Scientist: A methionine at the very start of the chain marks this site on a KilA-N domain protein from Bacteroides. The binder is an antibody Fv, numbered sequentially along each chain.

The target sequence: MAELRILDFNGTQVSFVVGGRTVLVCVSELSKSLTKAQQPSRWLATKQAKELIRQISQMKRIQVESLVNVRHGGVINGTWMYAEVAVAYAKWLSPEIGKNCSEGIKEVIGVKTSK

The starting binder: VH: QVQLVQSGAEVKKPGSSVKVSCKASGGSISDFQLSWVRQAPGQGLEWMGWIITSKELVNYAQKFQGRVIITADESSNTAYMELNSLKSEDTAVYYCAKRRQDADDSDPLSVGYALDIWGQGTMVTVSS VL: DIVLTQTPLSLPVSLGDQASISCRSSQSLVLSKGDNALHWYLQKPGQSPKLLIYKASNRASGVPDRFSGSGSGTDFTLKISRVEAEDLGVYFCSQNVRISSTTFGAGTKLELK

Here is the predicted structure of the unmutated complex.
Amino acid sequence: MAELRILDFNGTQVSFVVGGRTVLVCVSELSKSLTKAQQPSRWLATKQAKELIRQISQMKRIQVESLVNVRHGGVINGTWMYAEVAVAYAKWLSPEIGKNCSEGIKEVIGVKTSK
Amino acid sequence: QVQLVQSGAEVKKPGSSVKVSCKASGGSISDFQLSWVRQAPGQGLEWMGWIITSKELVNYAQKFQGRVIITADESSNTAYMELNSLKSEDTAVYYCAKRRQDADDSDPLSVGYALDIWGQGTMVTVSS
Amino acid sequence: DIVLTQTPLSLPVSLGDQASISCRSSQSLVLSKGDNALHWYLQKPGQSPKLLIYKASNRASGVPDRFSGSGSGTDFTLKISRVEAEDLGVYFCSQNVRISSTTFGAGTKLELK
Repeated sequence: MAELRILDFNGTQVSFVVGGRTVLVCVSELSKSLTKAQQPSRWLATKQAKELIRQISQMKRIQVESLVNVRHGGVINGTWMYAEVAVAYAKWLSPEIGKNCSEGIKEVIGVKTSK
Repeated sequence: QVQLVQSGAEVKKPGSSVKVSCKASGGSISDFQLSWVRQAPGQGLEWMGWIITSKELVNYAQKFQGRVIITADESSNTAYMELNSLKSEDTAVYYCAKRRQDADDSDPLSVGYALDIWGQGTMVTVSS
Repeated sequence: DIVLTQTPLSLPVSLGDQASISCRSSQSLVLSKGDNALHWYLQKPGQSPKLLIYKASNRASGVPDRFSGSGSGTDFTLKISRVEAEDLGVYFCSQNVRISSTTFGAGTKLELK
């Protein structure tokens, strides 16, 4: 059973899906009011992002297509990234967005709370 | 036609937990979104969360995050709402309610549909 | 958070009167397809809520045509053209324009003078 969580960061709502220890972040919600050059597809096209994703895939033994998923229907539309990939994208946007993404992931996995 | 029948009234002590059941008939709980809504005596309605059994997905209202657990058992066609760490302000009638959805809309995550079928309610009293 | 403000909170009537209940939203309730995610329920004494109007203006099955809903965006109205005894109770508006947020108005009690 996975849990949909929506957290608010200074008026920006960001969606998370939590299943066991797996966290997916709707990163397109982080960038919805930003420029076209800041959208997930632009970061994903960079050599830095491709190399990071490959390293995470190898280290965690998770297929690349499970680390980044684009949804057009079903569970909230947008670009969804595995937690570590999402944090890297969010930091690329800005230090503040990176901090908010990291804090959101910690909150939804229950680092501070139980049950 | 879908009907929702809830478990009986309960009296609980502060700090304990309650688990309310909601049994569906006339349709499968896998076919629709089910919400839990409560109403304190003499007060308005407060949404607690929903479950979409077919997607194995739950969503909780922020106020209840960490205290509420919504589950379902497809074999018994029954949904459950468990509220932990009860306080006197949790004294309320608890309802389950089915989301209405048009027959030609197959997306269980579509927004804007009303709650068209309600259970009879379960009174939960938390002694102060 | 989306706040729904109902007015009045209490509406005393005589049988046969017209009644009008307002629901105002702090944010637009318009969905991408143009529908409004605003619904009306009646809760009679000792009963669970019953759906009256969905998506601002559509009567639910079995609801008499003396009930009508109107409005769009942030301002909505429920009208009862000729109040009958079975119409007495508390009327709630509700919104769910977003998947993870459902809120209710505080209710309007329709009662005899």

How do they meet?

Colleague: Every structure here, and every gain, loss or lack of change, is a computed estimate rather than a measurement. Binder residues are labelled heavy or light; the rest are the target's. CDR-H2 lies along the target's first strand, with heavy E56 and V58 pairing backbone to backbone with it, and heavy W50 and N59 resting on target L4. Each mutant is compared with the parent sequence, the best design so far.

Scientist: Heavy V58 touches target M1 and E3 and bonds to the backbone of A2 and L4, while heavy L109, in CDR-H3, rests on target V75. Does heavy V58H with heavy L109W sacrifice binding strength?

Colleague: Yes, much predicted strength is sacrificed. No reliable binding arrangement emerges. The larger rings may crowd the interface, but neither can be blamed alone.

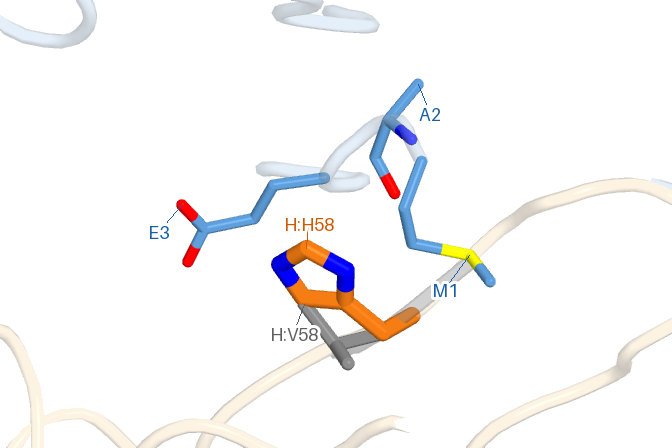
Heavy V58H beside target M1, A2 and E3, with the old side chain gray, the new one orange and target residues blue. In every panel, a dashed line is a polar contact in that particular model; the text follows the consensus of the predictions, so the two can differ.

Scientist: Does heavy V58E, at that same strand contact, help or hurt alongside heavy D107I, at a CDR-H3 position with no stable contact?

Colleague: It hurts badly in the prediction, and the binder's placement becomes uncertain. A carboxylate beside target E3 could be repelled, though the other mutation may contribute.

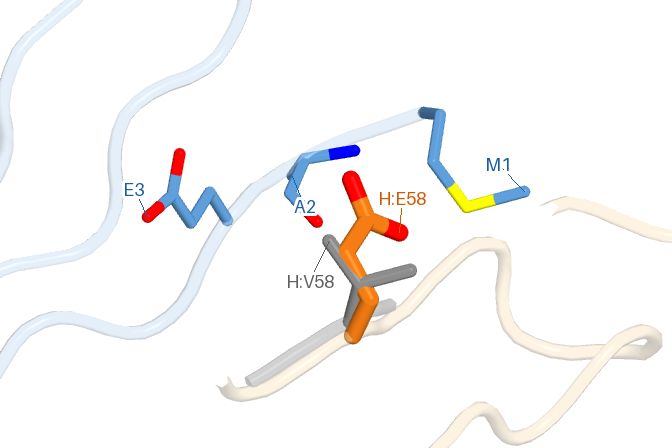
Heavy V58E, laid onto the parent's pose, with target M1, A2 and E3.

Scientist: Heavy L57 lies against target A2, E3 and L4. Does heavy L57N weaken binding?

Colleague: Yes, predicted binding drops sharply, with no convincing complex. Asparagine is close to leucine in size but polar, so it probably covers this stretch of strand poorly.

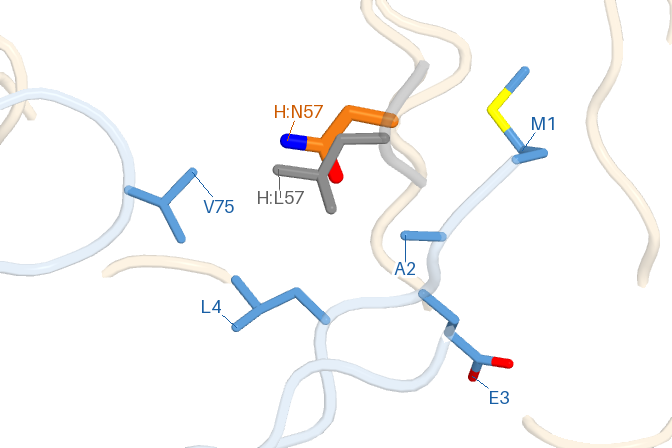
Heavy L57N, laid onto the parent's pose, with target A2, E3 and L4.

Scientist: Heavy E56 touches target M1 and pairs with the A2 backbone. Does heavy E56I, with heavy L57Y next door, weaken or strengthen the grip?

Colleague: It greatly weakens the modelled grip, and the new contacts cannot be assigned. Tyrosine may be too bulky for the leucine's place, but its effect is not isolated.

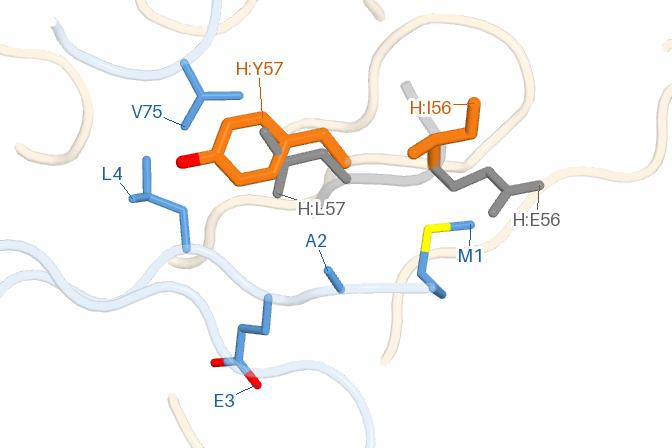
Heavy L57Y and E56I, laid onto the parent's pose, with target M1, A2, E3 and L4.

Scientist: Light R98, in CDR-L3, only grazes target Q13. What does light R98L, together with heavy L57V on the strand, do to affinity?

Colleague: It lowers predicted affinity steeply, leaving no trustworthy pose. Valine is nonpolar but shorter, so leucine's reach and shape may matter, although losing the arginine could also cost something.

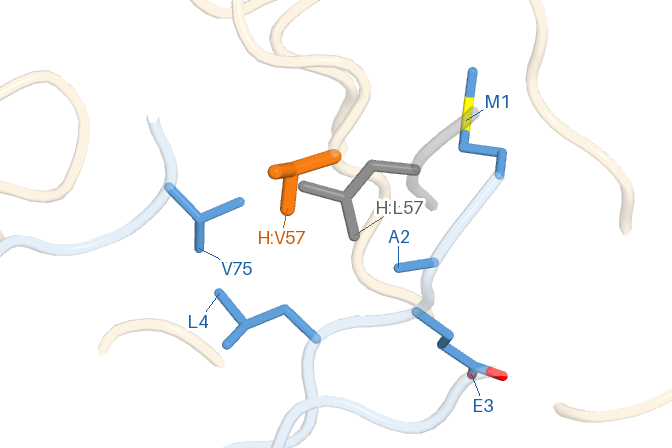
Heavy L57V with target A2, E3 and L4.

Scientist: Heavy P108, in CDR-H3, has no lasting contact with the target. Does heavy P108L sacrifice binding strength?

Colleague: No, predicted strength improves, and this becomes the parent sequence. The leucine makes no stable contact either, but light I99 now rests on target I6. Removing proline may let the loop settle differently; the local contacts do not explain the gain.

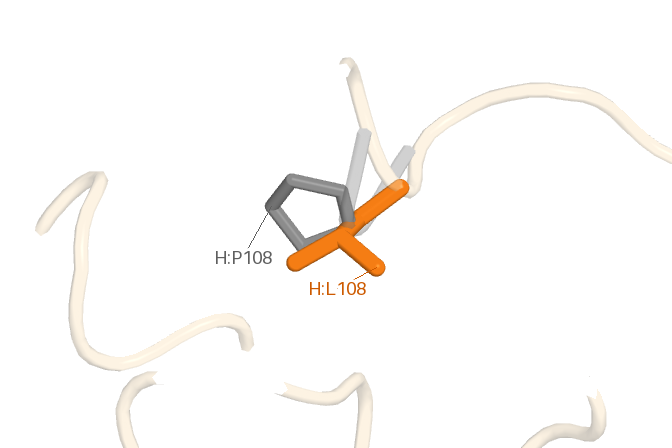
Heavy P108L, with no target residue near enough to draw.

Scientist: Nearby heavy S106 also lacks a steady partner. Does heavy S106R help or hurt?

Colleague: Neither, as computed, so the parent sequence stays. The arginine finds no consistent contact, which probably explains the lack of effect.

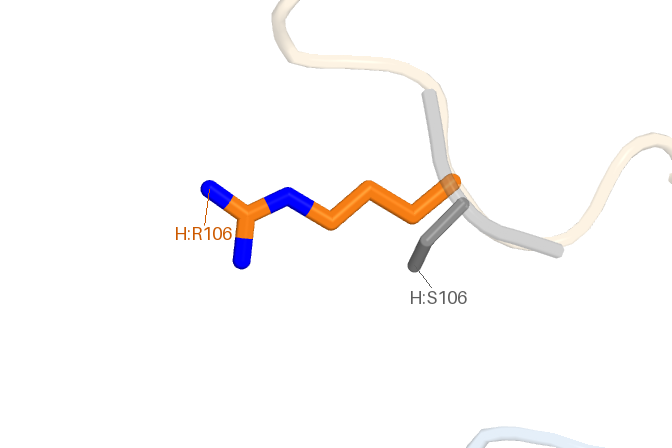
Heavy S106R, with the parent laid onto the new pose and no target residue near enough to draw.

Scientist: Heavy K55, in CDR-H2, brushes target G74 and V75, and heavy E56 sits at target M1 and A2. Does heavy K55Y with heavy E56D weaken binding?

Colleague: Yes, it is predicted to. The tyrosine leans on target V75, while the aspartate keeps the old contacts and adds a hydrogen bond to the M1 backbone. These added contacts leave the loss unexplained.

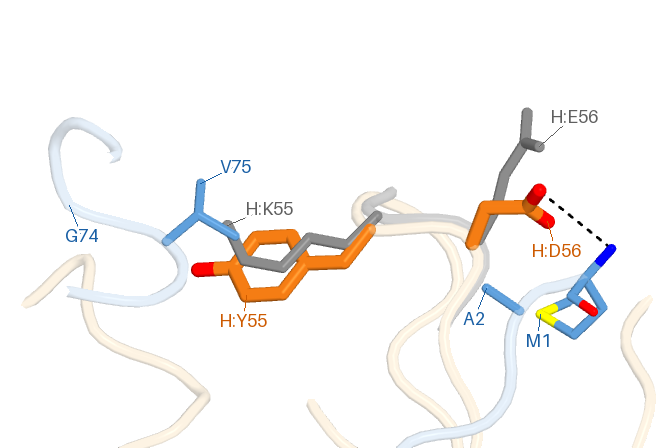
Heavy E56D and K55Y with target M1, A2, G74 and V75.

Scientist: Light I99, in CDR-L3, touches target L4 and I6. Does light I99K, combined with heavy S106R at that unengaged serine, weaken or strengthen the grip?

Colleague: It strengthens the predicted grip, and both mutations enter the parent sequence. The lysine still touches target I6, hydrogen-bonds through its backbone to Q13 and forms a salt bridge with E29. Light R98 gains a salt bridge with target D8 and settles against Q13, while heavy Q65 loses its hydrogen bond to target R5.

Heavy R106 still has no steady partner and is neutral alone, so the lysine probably drives the gain. Its hydrocarbon stem can preserve some of isoleucine's packing while its charged tip reaches an acid.

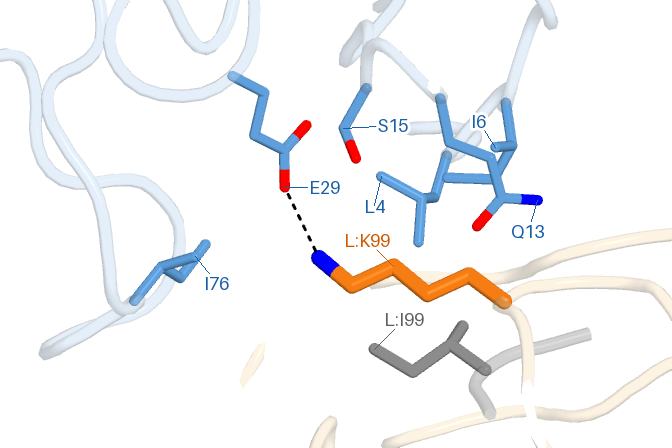
Light I99K with target L4, I6, Q13, S15 and E29.

Scientist: Heavy L57 now reaches target V17 as well as A2, E3 and L4, and heavy V58 keeps its strand pairing. What do heavy L57P and V58F do to affinity?

Colleague: They lower expected affinity drastically, and the binder has no dependable placement. Proline restricts the backbone and could distort the pairing, while phenylalanine may crowd it.

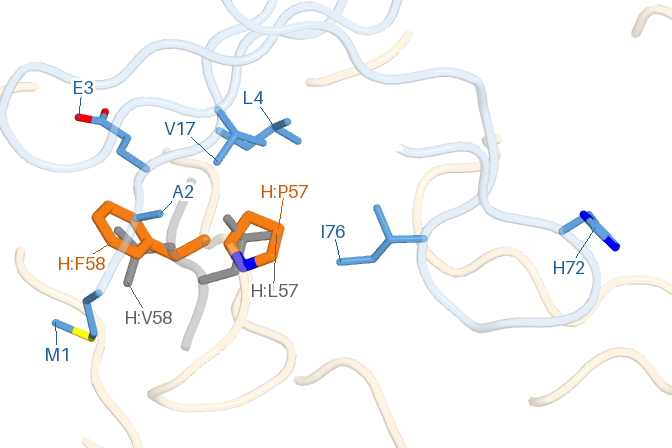
Heavy V58F and L57P with target M1, A2, E3, L4 and V17.

Scientist: Heavy I51, in CDR-H2, rests against target M1. Does heavy I51L sacrifice binding strength?

Colleague: Yes, computed strength is sacrificed. Leucine still touches target M1, so no lost contact explains it. Isoleucine's branching near the backbone may simply fit better here.

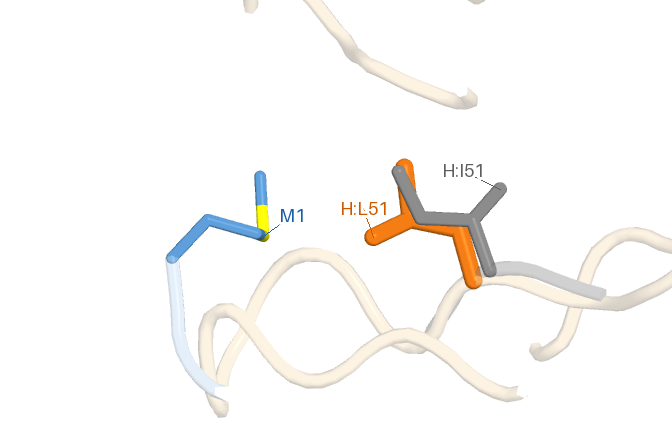
Heavy I51L with target M1.

Scientist: In this parent sequence, heavy K55 touches target G73 and makes hydrogen bonds with H72 and the V75 backbone. Does heavy K55W, with heavy V58H at the strand pairing, help or hurt?

Colleague: It hurts predicted binding severely. The tryptophan lies against target R71, V75 and I76. The histidine keeps valine's contacts and adds a bond to the target A2 backbone, and heavy R106 bonds to the target G73 backbone. However, heavy I51 loses target M1 and heavy Y60 loses target E3. That suggests disturbed packing around the strand, though either mutation could be responsible.

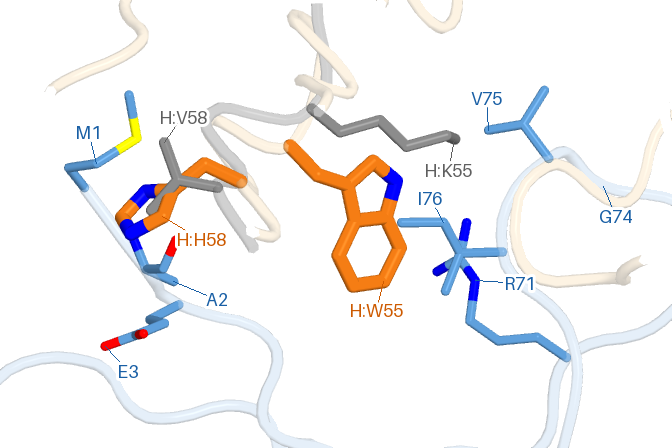
Heavy V58H and K55W with target M1, A2, E3, R71, V75 and I76.

Scientist: Does heavy K55E, at that same target loop, weaken binding when paired with light D35N, at a CDR-L1 position without a stable contact?

Colleague: No, it strengthens predicted binding, and both join the parent sequence. The glutamate forms a salt bridge with target R71 and lies against V75 and I76, while light N35 stays unengaged. Swapping a positive charge for a negative one near an arginine is a plausible reason, but no mutant separates the two mutations.

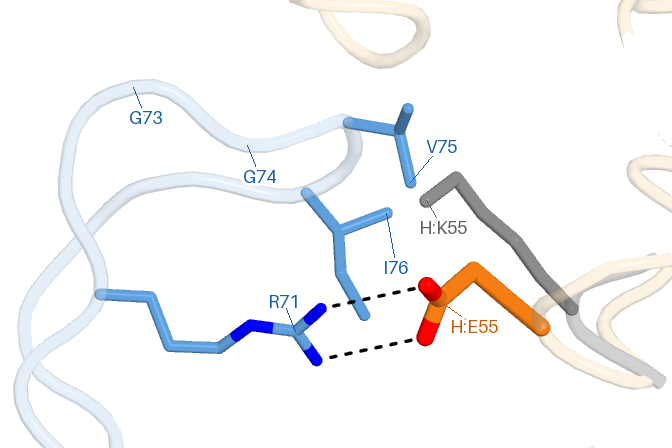
Heavy K55E with target R71, V75 and I76.

Scientist: Heavy E55 holds that salt bridge, and heavy R106 now bonds to the backbone of target G73. What do heavy E55D and R106Y do to affinity?

Colleague: They lower modelled affinity a great deal. Aspartate keeps target V75 and I76 but loses the bridge to R71, probably because it is shorter. Tyrosine gives up the target G73 bond and only skims V75. Both losses may count.

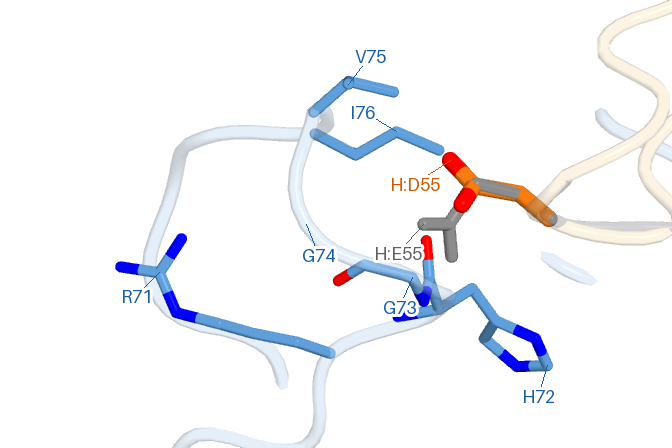
Heavy E55D with target R71, G73, V75 and I76.

Scientist: Light S101, in CDR-L3, just brushes target Q13. Does light S101K, with heavy E55D at the salt bridge, weaken or strengthen the grip?

Colleague: It weakens the expected grip. The lysine still only brushes target Q13, and the aspartate touches I76 but loses R71 and V75. Both aspartate mutants lack the bridge, which suggests that the charge needs glutamate's reach.

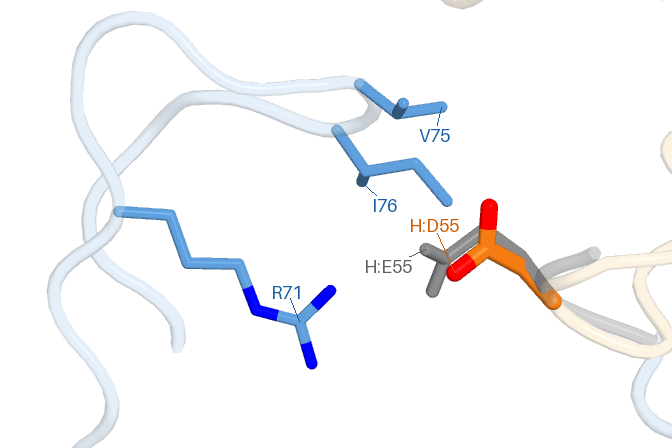
Heavy E55D with target R71, V75 and I76.

Scientist: Which design comes out best overall?

Colleague: The one carrying heavy K55E, S106R and P108L with light D35N and I99K. It is predicted to bind far better than the start, with a confidently modelled interface.

Its sequence: VH: QVQLVQSGAEVKKPGSSVKVSCKASGGSISDFQLSWVRQAPGQGLEWMGWIITSEELVNYAQKFQGRVIITADESSNTAYMELNSLKSEDTAVYYCAKRRQDADDRDLLSVGYALDIWGQGTMVTVSS VL: DIVLTQTPLSLPVSLGDQASISCRSSQSLVLSKGNNALHWYLQKPGQSPKLLIYKASNRASGVPDRFSGSGSGTDFTLKISRVEAEDLGVYFCSQNVRKSSTTFGAGTKLELK

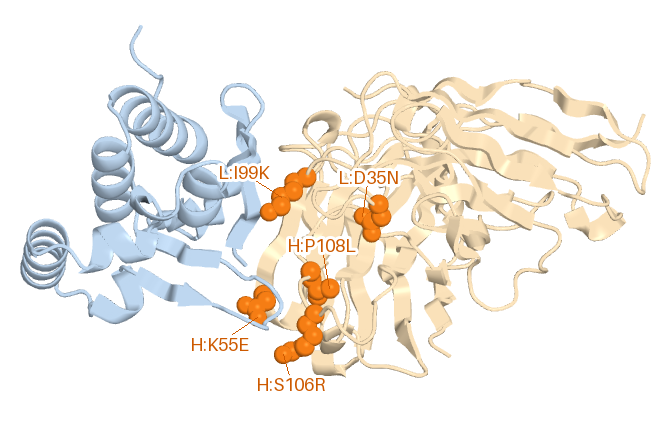
The whole final complex, with the target pale blue, the binder pale orange and side chains that differ from the start as orange spheres.

Scientist: What does this target want from a binder?

Colleague: The predictions favor an undisturbed CDR-H2 paired with the target's first strand. That means keeping nonpolar heavy L57 against target A2, E3, L4 and V17, compact heavy V58 beside it, and heavy I51 on target M1.

Around that core, they favor long side chains of complementary charge: heavy E55 for target R71, light K99 for target E29, and light R98 for target D8. In the final model CDR-H3 adds nonpolar cover, with heavy L108 now packed and backbone-bonded to target V75 and heavy L109 on target I76 and W80, while heavy R106 bonds to target G73.

They argue against asparagine at heavy 57 and leucine at heavy 51. From paired mutations only, they also disfavor the other replacements tried at heavy 57, bulky or acidic residues at heavy 58, and aromatic rings or the shorter aspartate at heavy 55.